# Nanobody variants against the IRS-type PTB domain of human insulin receptor substrate 2

Target sequence: YREVWQVNLKPKGLGQSKNLTGVYRLCLSARTIGFVKLNCEQPSVTLQLMNIRRCGHSDSFFFIEVGRSAVTGPGELWMQADDSVVAQNIHETILEAMKALKELF

Starting nanobody, numbered sequentially: EVQLLESGGGEVQPGGSLRLSCAASGFTFSLYHMSWYRQAPGKQREWVSIIYDDGDTRYAESVKGRFTISRDNAKNTLYLQMSSLRAEDTAVYYCARNDNSITLLDLRGTPAYWGQGTLVTVKP

The two are predicted to dock like this:
């Protein structure tokens, strides 16, 4: 993985509808983000960066919205990082990864 | 280089219709969200509509139900069908390419790539 963060997925949007709540490792690769429960090796869900419509942060929260092609279907995932600096770092890092991926095409 | 070229503007009577086009080049069109903005004389540029790379759309409240954004990825072209036009719709209309970033929760961001604009005039 390029980057790994610990996040707390909130019961909002896809977190509620897909039962993706609680503490996860958010794992960034060249083309994907994966959400891996602590003490698991396999991701509970893997999302393609190309399917992210938008992302943002506010205070210690980071969110993404994914489109219709995502494995979860469309919706939002909300997660709390350790603090606002980490949330901003997640946001900026994922944006840079999405831009880099689009430039390959 | 990224290029966006709007066309289809002109004069129209109230209640009339126009279709705007935006020819895009210099990037893989189908991968990007695309949007329309407009600027009336003496006013700041305002967002009109967005179409996402997967085809979903959103509209400003002032145009909802009257304007339709669409895209043709095979022709690298963005469209805006305007109907029930009003004097307040008079503006220069701009095509823009969005980054996924808009940003933070305030989600404001000025797209880095714009066309030159096409003038729409709705006569009184």

All structures and outcomes here are predictions, with no binding measurements behind them.

## Aspartate in place of Tyr32, threonine in place of His33

Problem: How do two smaller CDR1 side chains compare with the starting design, our first reference?

Solution: The variant ranks worse. In the reference, Tyr32 rests against target Lys102, while His33 lies on target Arg53 and hydrogen-bonds to its backbone. No reliable pose emerges without these rings, and either loss could be responsible.

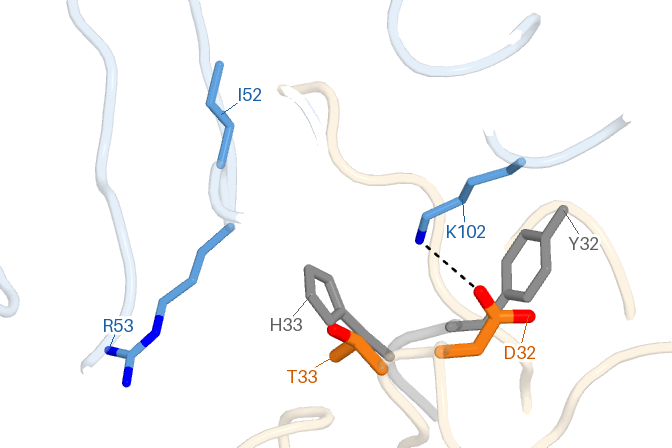
The Asp32 and Thr33 substitutions near target Arg53 and Lys102, with old side chains gray, new ones orange and target residues blue. Only one of the repeated predictions is pictured each time, with dashes for its possible hydrogen bonds; the text goes by what most predictions agree on, which may be fewer bonds.

## Glutamate in place of Tyr52, methionine in place of Thr103, threonine in place of Leu104

Problem: What follows when CDR2 gains a negative charge alongside two CDR3 substitutions?

Solution: Predicted affinity is higher, and this becomes the reference. The pose shifts, and Glu52 keeps tyrosine's contact with target Arg53 while adding a salt bridge to target Arg54. That attraction may outweigh repulsion from nearby target Glu65. Neither new CDR3 residue makes a lasting contact.

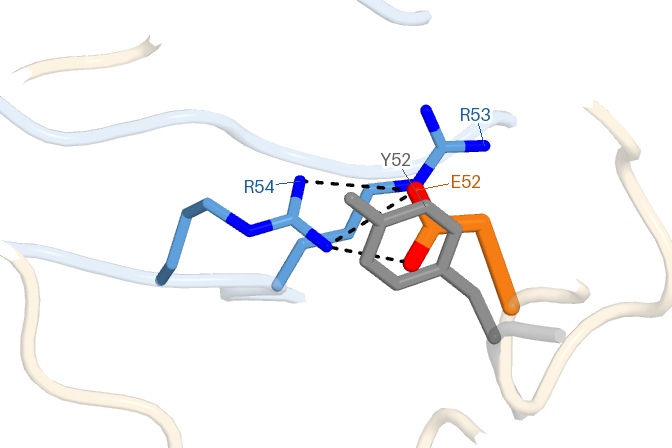
Glutamate in place of Tyr52, beside target Arg53 and Arg54.

## Tyrosine in place of Glu52, valine in place of Ile102, asparagine in place of Met103

Problem: How does tyrosine fare when it returns with a different CDR3?

Solution: The ranking is about level, so the reference stays. The pose shifts, and the salt bridge and Ile102's packing at target Arg54 both disappear. New contacts may compensate, including a salt bridge from binder Asp54 to target Arg68.

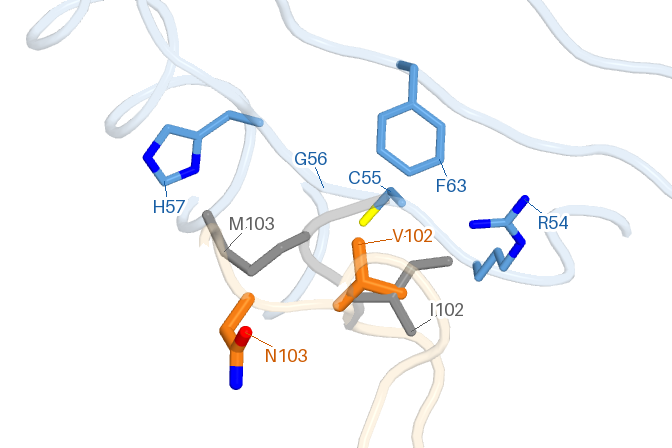
The Val102 and Asn103 substitutions near target Arg54, Cys55 and Phe63.

## Tyrosine in place of Glu52, glycine in place of both Asn100 and Leu105

Problem: What if tyrosine returns with two CDR3 glycines?

Solution: The combination is predicted to destabilize the complex. Asn100 normally hydrogen-bonds to target Arg53, Cys55 and Lys102, and Leu105 covers target Phe63 and Trp78. Glycines remove both side chains and may loosen the loop, which could explain why the pose is uncertain.

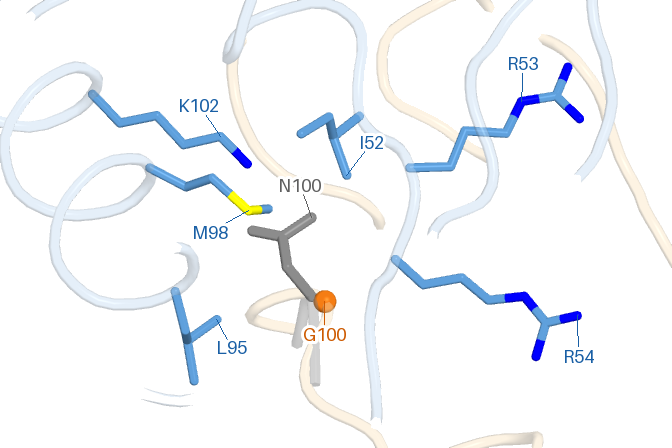
Glycine in place of Asn100, near target Arg53, Met98 and Lys102.

## Methionine in place of Thr28, glutamine in place of Asp56, phenylalanine in place of Thr104

Problem: What does one larger side chain in each CDR do?

Solution: This variant ranks far worse and has no dependable pose. The two threonines contribute little contact, but Asp56 forms salt bridges with target Arg53 and Arg68. Losing its charge is a plausible cause, though added bulk may also matter.

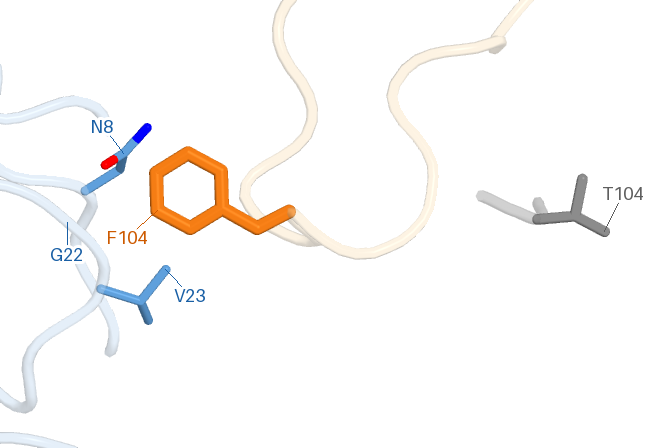
Phenylalanine in place of Thr104, with the old binder overlaid on the new pose near target Asn8, Gly22 and Val23.

## Asparagine in place of His33

Problem: Does it matter whether this CDR1 position carries a ring or an amide?

Solution: Predicted affinity is essentially unchanged, and the reference stands. Asparagine keeps the hydrogen bond to the backbone of target Arg53 but gives up the ring's packing. Added contacts from binder Leu105 and Leu107 may offset that loss.

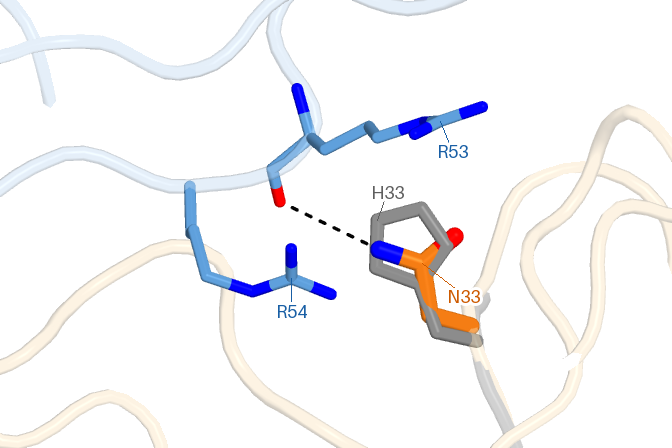
Asparagine in place of His33, beside target Arg53 and Arg54.

## Lysine in place of Leu31

Problem: How does a positive charge here affect CDR1?

Solution: Predicted affinity is far lower, and the binder cannot be placed reliably. The backbone of Leu31 hydrogen-bonds to target Lys102, so a lysine here may bring like charges together.

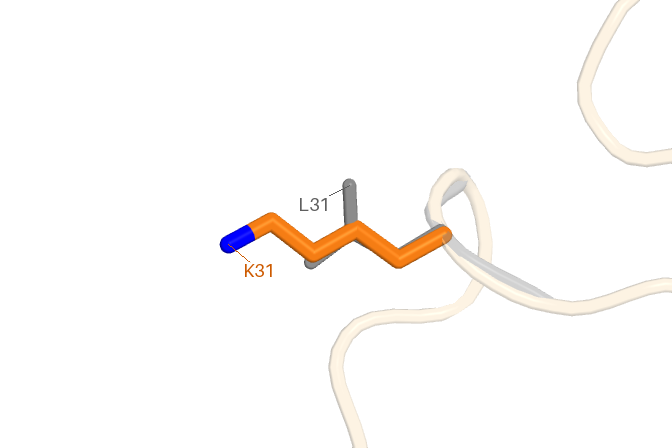
Lysine in place of Leu31, with the old binder overlaid on the new pose.

## Asparagine in place of Met103

Problem: What does this shorter, polar CDR3 residue do by itself?

Solution: It is predicted to stabilize the complex and is carried forward. Methionine has no consistent partner, and asparagine only grazes target His57, so the contacts do not explain the gain.

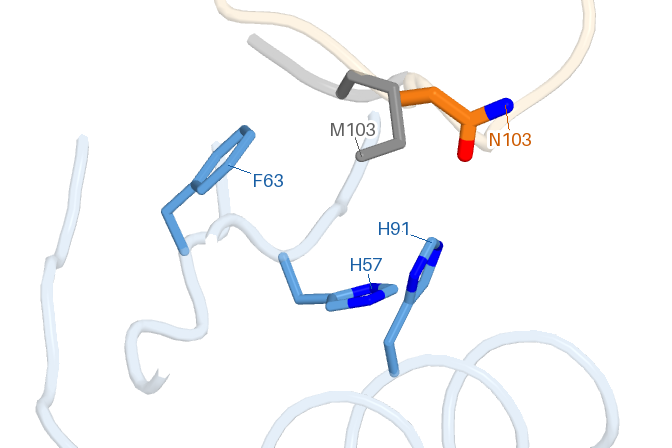
Asparagine in place of Met103, near target His57, Phe63 and His91.

## Valine in place of Ile102, leucine in place of Thr104

Problem: What comes of redistributing hydrophobic bulk within CDR3?

Solution: The pair ranks far worse, leaving no trustworthy pose. In the reference, Ile102 sits against target Arg54 and Phe63, while Thr104 just brushes the latter. Packing may be disturbed, but these contacts hardly account for so large a drop.

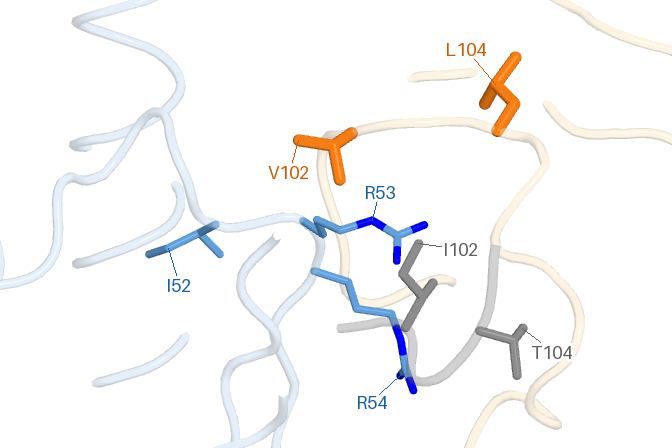
The Val102 and Leu104 substitutions, with the old binder overlaid on the new pose near target Ile52, Arg53 and Arg54.

## Methionine in place of Leu31, valine in place of Asn100, arginine in place of Leu107

Problem: How do two longer side chains and a branched one fare across CDR1 and CDR3?

Solution: They are predicted to destabilize the complex greatly, and the pose is unresolved. In the reference, Leu31 meets target Met50, Lys102 and Phe105, and Leu107 lies against target Arg54. Valine cannot reproduce Asn100's side-chain hydrogen bonds, although any of the three substitutions could contribute.

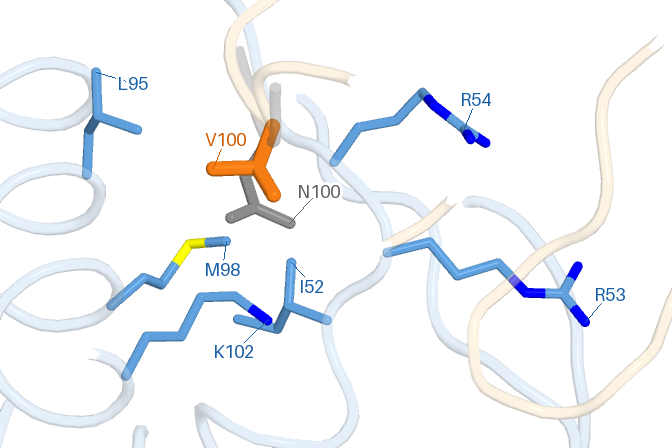
Valine in place of Asn100, near target Arg53, Met98 and Lys102.

## Phenylalanine in place of Glu52, valine in place of Ile102, leucine in place of Thr104

Problem: What happens when the valine and leucine pair comes with an aromatic residue in CDR2?

Solution: The variant ranks better and becomes the reference. Phe52 lies against target Arg53 and Arg54. Leu104 spreads over target Gly56, His57, Ser58, Phe63 and Trp78, taking over the last two from binder Leu105.

The pair alone ranks far worse, so Phe52 makes the difference in this setting. Its ring may support both arginines without placing a negative charge near target Glu65.

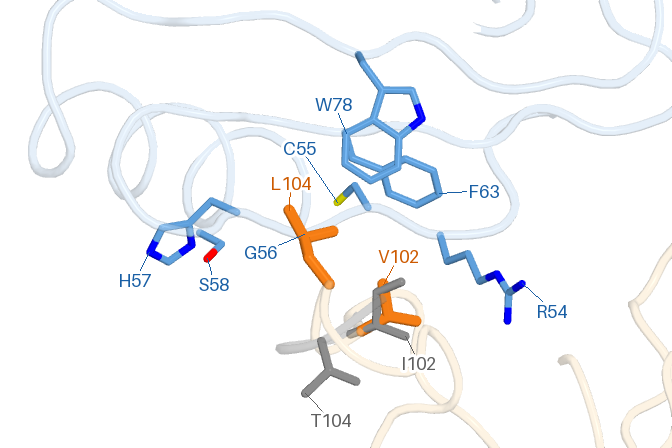
The Val102 and Leu104 substitutions near target Arg54, His57, Phe63 and Trp78.

## Tyrosine in place of Phe52, isoleucine in place of Arg108

Problem: What results from adding a hydroxyl in CDR2 and removing a charge in CDR3?

Solution: Predicted affinity is slightly lower. Tyr52 keeps target Arg53 but loses Arg54, and binder Leu104 slips off target Gly56 and His57. These losses may just outweigh gains elsewhere. Neither residue at binder position 108 has a steady partner.

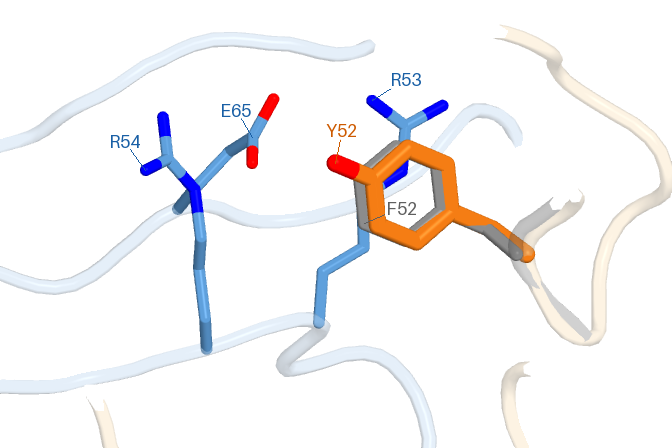
Tyrosine in place of Phe52, near target Arg53, Arg54 and Glu65.

## Valine in place of Ser101, isoleucine in place of Leu104, histidine in place of Leu107

Problem: How does CDR3 respond to two beta-branched residues and a histidine?

Solution: The variant ranks far worse. Ser101 hydrogen-bonds to target His91 and touches target Leu95, whereas valine engages target Arg54 and Cys55. Ile104 misses target Trp78, and binder Asn100 loses its bond to target Arg53. The loop seems to rearrange at a cost that His107's hydrogen bonds to target Arg54 and Glu65 do not repay.

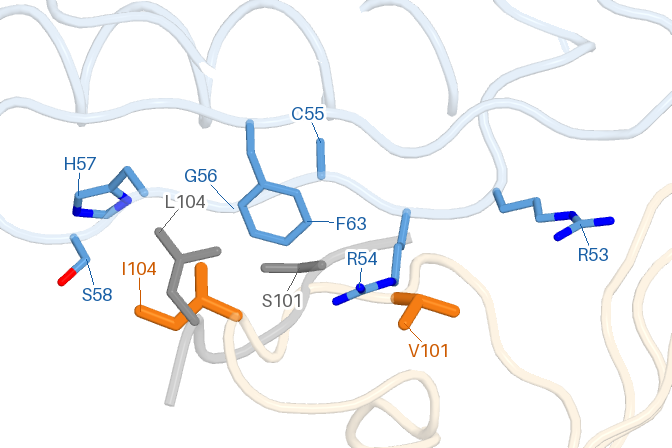
The Ile104 and Val101 substitutions near target Arg54, Cys55, His57 and Phe63.

## Glutamine in place of Leu31, tryptophan in place of His33, glutamate in place of Asn100

Problem: What do an amide and a large ring in CDR1 do alongside an acid in CDR3?

Solution: Predicted affinity is much lower, with no credible pose. His33 and Asn100 both hydrogen-bond to the backbone of target Arg53. Tryptophan may crowd that site, and glutamate lacks asparagine's donor group. Glutamine may also suit target Phe105 less well than leucine does.

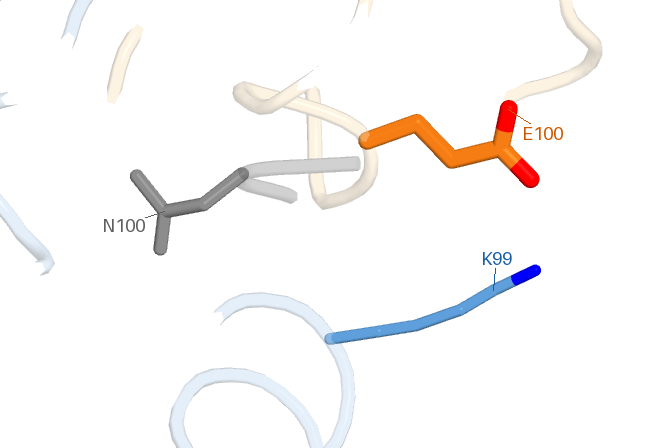
Glutamate in place of Asn100, with the old binder overlaid on the new pose near target Lys99.

## Tyrosine in place of Phe52, isoleucine in place of both Val102 and Leu104

Problem: What is the effect of three conservative substitutions in CDR2 and CDR3?

Solution: Together they are predicted to destabilize the complex strongly. Tyr52 loses target Arg54, Ile102 loses target Phe63, and Ile104 loses target Gly56 and Trp78. The salt bridge from binder Asp56 to target Arg68 also breaks, so several losses probably add up.

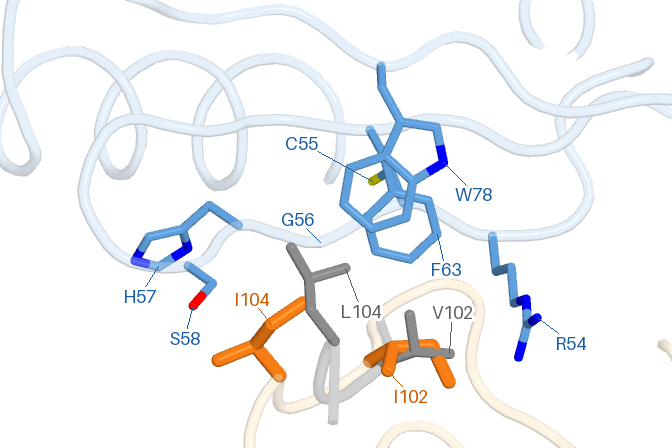
The Ile104 and Ile102 substitutions near target Arg54, Gly56, Phe63 and Trp78.

## Tryptophan in place of Asp56

Problem: How does aromatic surface compare with charge at this CDR2 position?

Solution: Tryptophan ranks far worse, and no pose is well supported. It cannot replace aspartate's salt bridges to target Arg53 and Arg68, and may not fit. The earlier Gln56 variant also fares badly, consistent with a preference for negative charge.

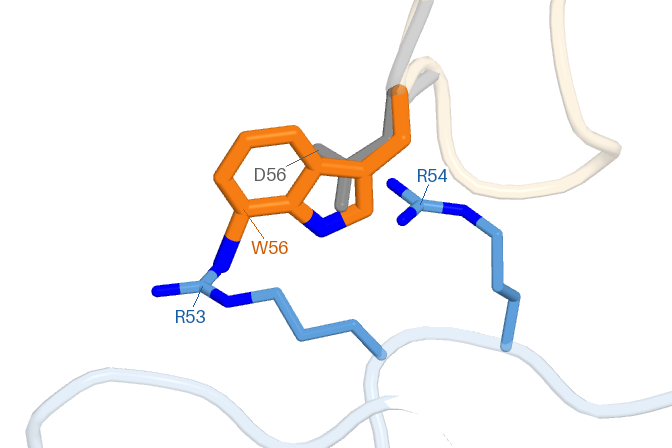
Tryptophan in place of Asp56, with the old binder overlaid on the new pose near target Arg53 and Arg54.

## Aspartate in place of Asn98, lysine in place of both Leu105 and Leu107

Problem: What happens when CDR3 takes on three charged residues?

Solution: Predicted affinity is higher, and all three enter the reference. Lys107 keeps leucine's contacts with target Arg54 and Phe63, reaches target Trp78 and forms a salt bridge with target Glu76. A hydrocarbon stem with a charged tip plausibly suits aromatics bordered by an acid.

Asp98 only skims target Arg53 and Arg54, and Lys105 has no regular partner, though no variant separates the three effects.

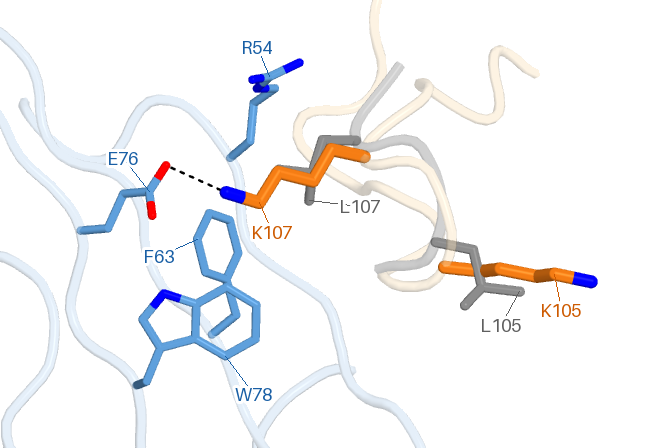
The Lys107 and Lys105 substitutions, with target Arg54, Phe63, Glu76 and Trp78.

## Asparagine in place of His33, serine in place of Thr57

Problem: How does the CDR1 asparagine fare now, paired with a smaller CDR2 residue?

Solution: The pair ranks better and is carried forward. Asn33 again keeps the hydrogen bond to target Arg53 without the packing, while binder position 57 has no steady contact before or after. The contacts leave the gain unexplained; since Asn33 alone is neutral in an earlier reference, serine or the changed surroundings may matter.

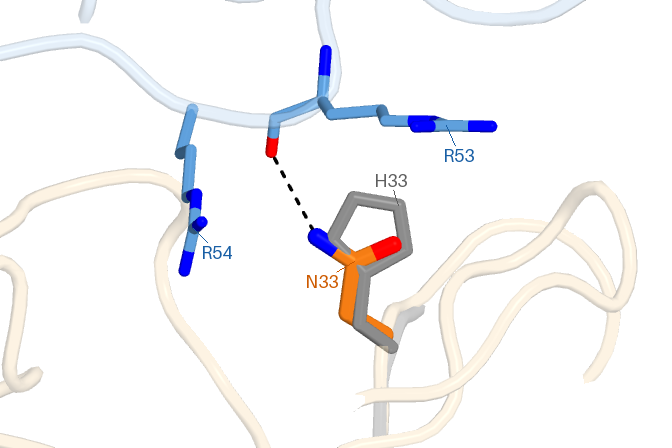
Asparagine in place of His33, beside target Arg53 and Arg54.

## Isoleucine in place of Leu104

Problem: What does moving this CDR3 side chain's branch point do by itself?

Solution: Predicted affinity is about the same, so leucine stays. Isoleucine trades target Gly56 for Phe61 and retains the rest of the patch, although binder Asp56 and Lys107 each lose a contact. Unlike in the earlier Ile104 variants, it still reaches target Trp78, which may be why it is tolerated.

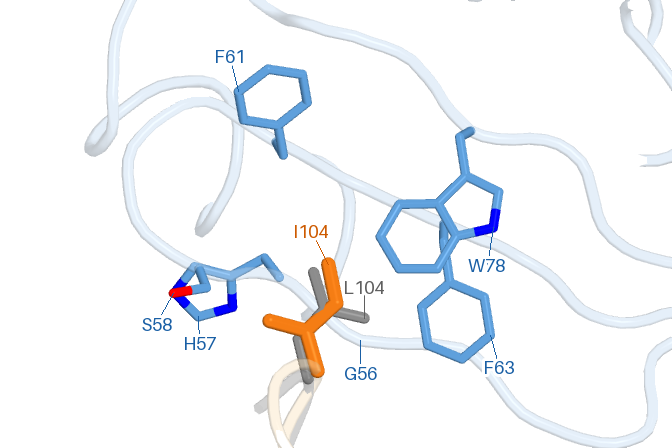
Isoleucine in place of Leu104, near target Gly56, Phe61, Phe63 and Trp78.

## What this target wants from a binder

The best design overall is the variant that adds Asn33 and Ser57. It ranks far better than the start, and its interface is predicted with confidence.

Final sequence: EVQLLESGGGEVQPGGSLRLSCAASGFTFSLYNMSWYRQAPGKQREWVSIIFDDGDSRYAESVKGRFTISRDNAKNTLYLQMSSLRAEDTAVYYCARDDNSVNLKDKRGTPAYWGQGTLVTVKP

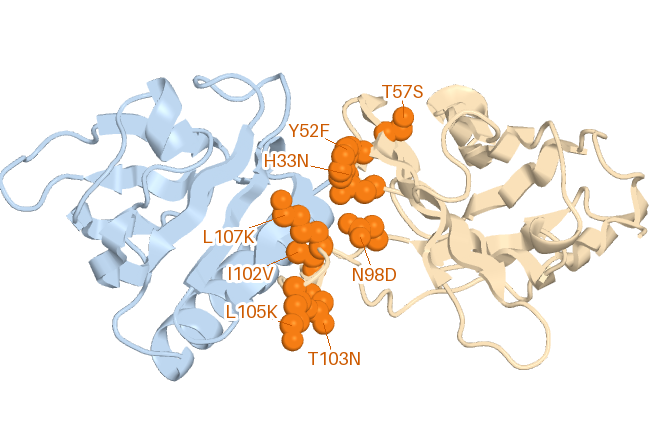
The final complex, with the target pale blue, the binder pale orange and side chains that differ from the start as orange spheres.

Around the target's arginines, the predictions favor both charge and packing: binder Asp54 and Asp56 pair with target Arg53, Asp56 also reaches target Arg68, and Phe52 lies on target Arg53 and Arg54. They also favor compact hydrogen-bonding residues, with binder Asn33 and Asn100 holding the target backbone and Ser101 meeting target His91.

The preferred hydrophobic contacts are binder Leu31 against target Lys102 and Phe105, Val102 against target Phe63, and leucine or isoleucine at 104 reaching target Trp78. Val102 with Leu104 is favored alongside Phe52 but not Glu52. Binder Lys107 links this aromatic patch to target Glu76.

The predictions disfavor lysine at binder position 31, removal of the acid at 56, and combinations that replace Asn100 or Ser101 or pull residue 104 off target Trp78.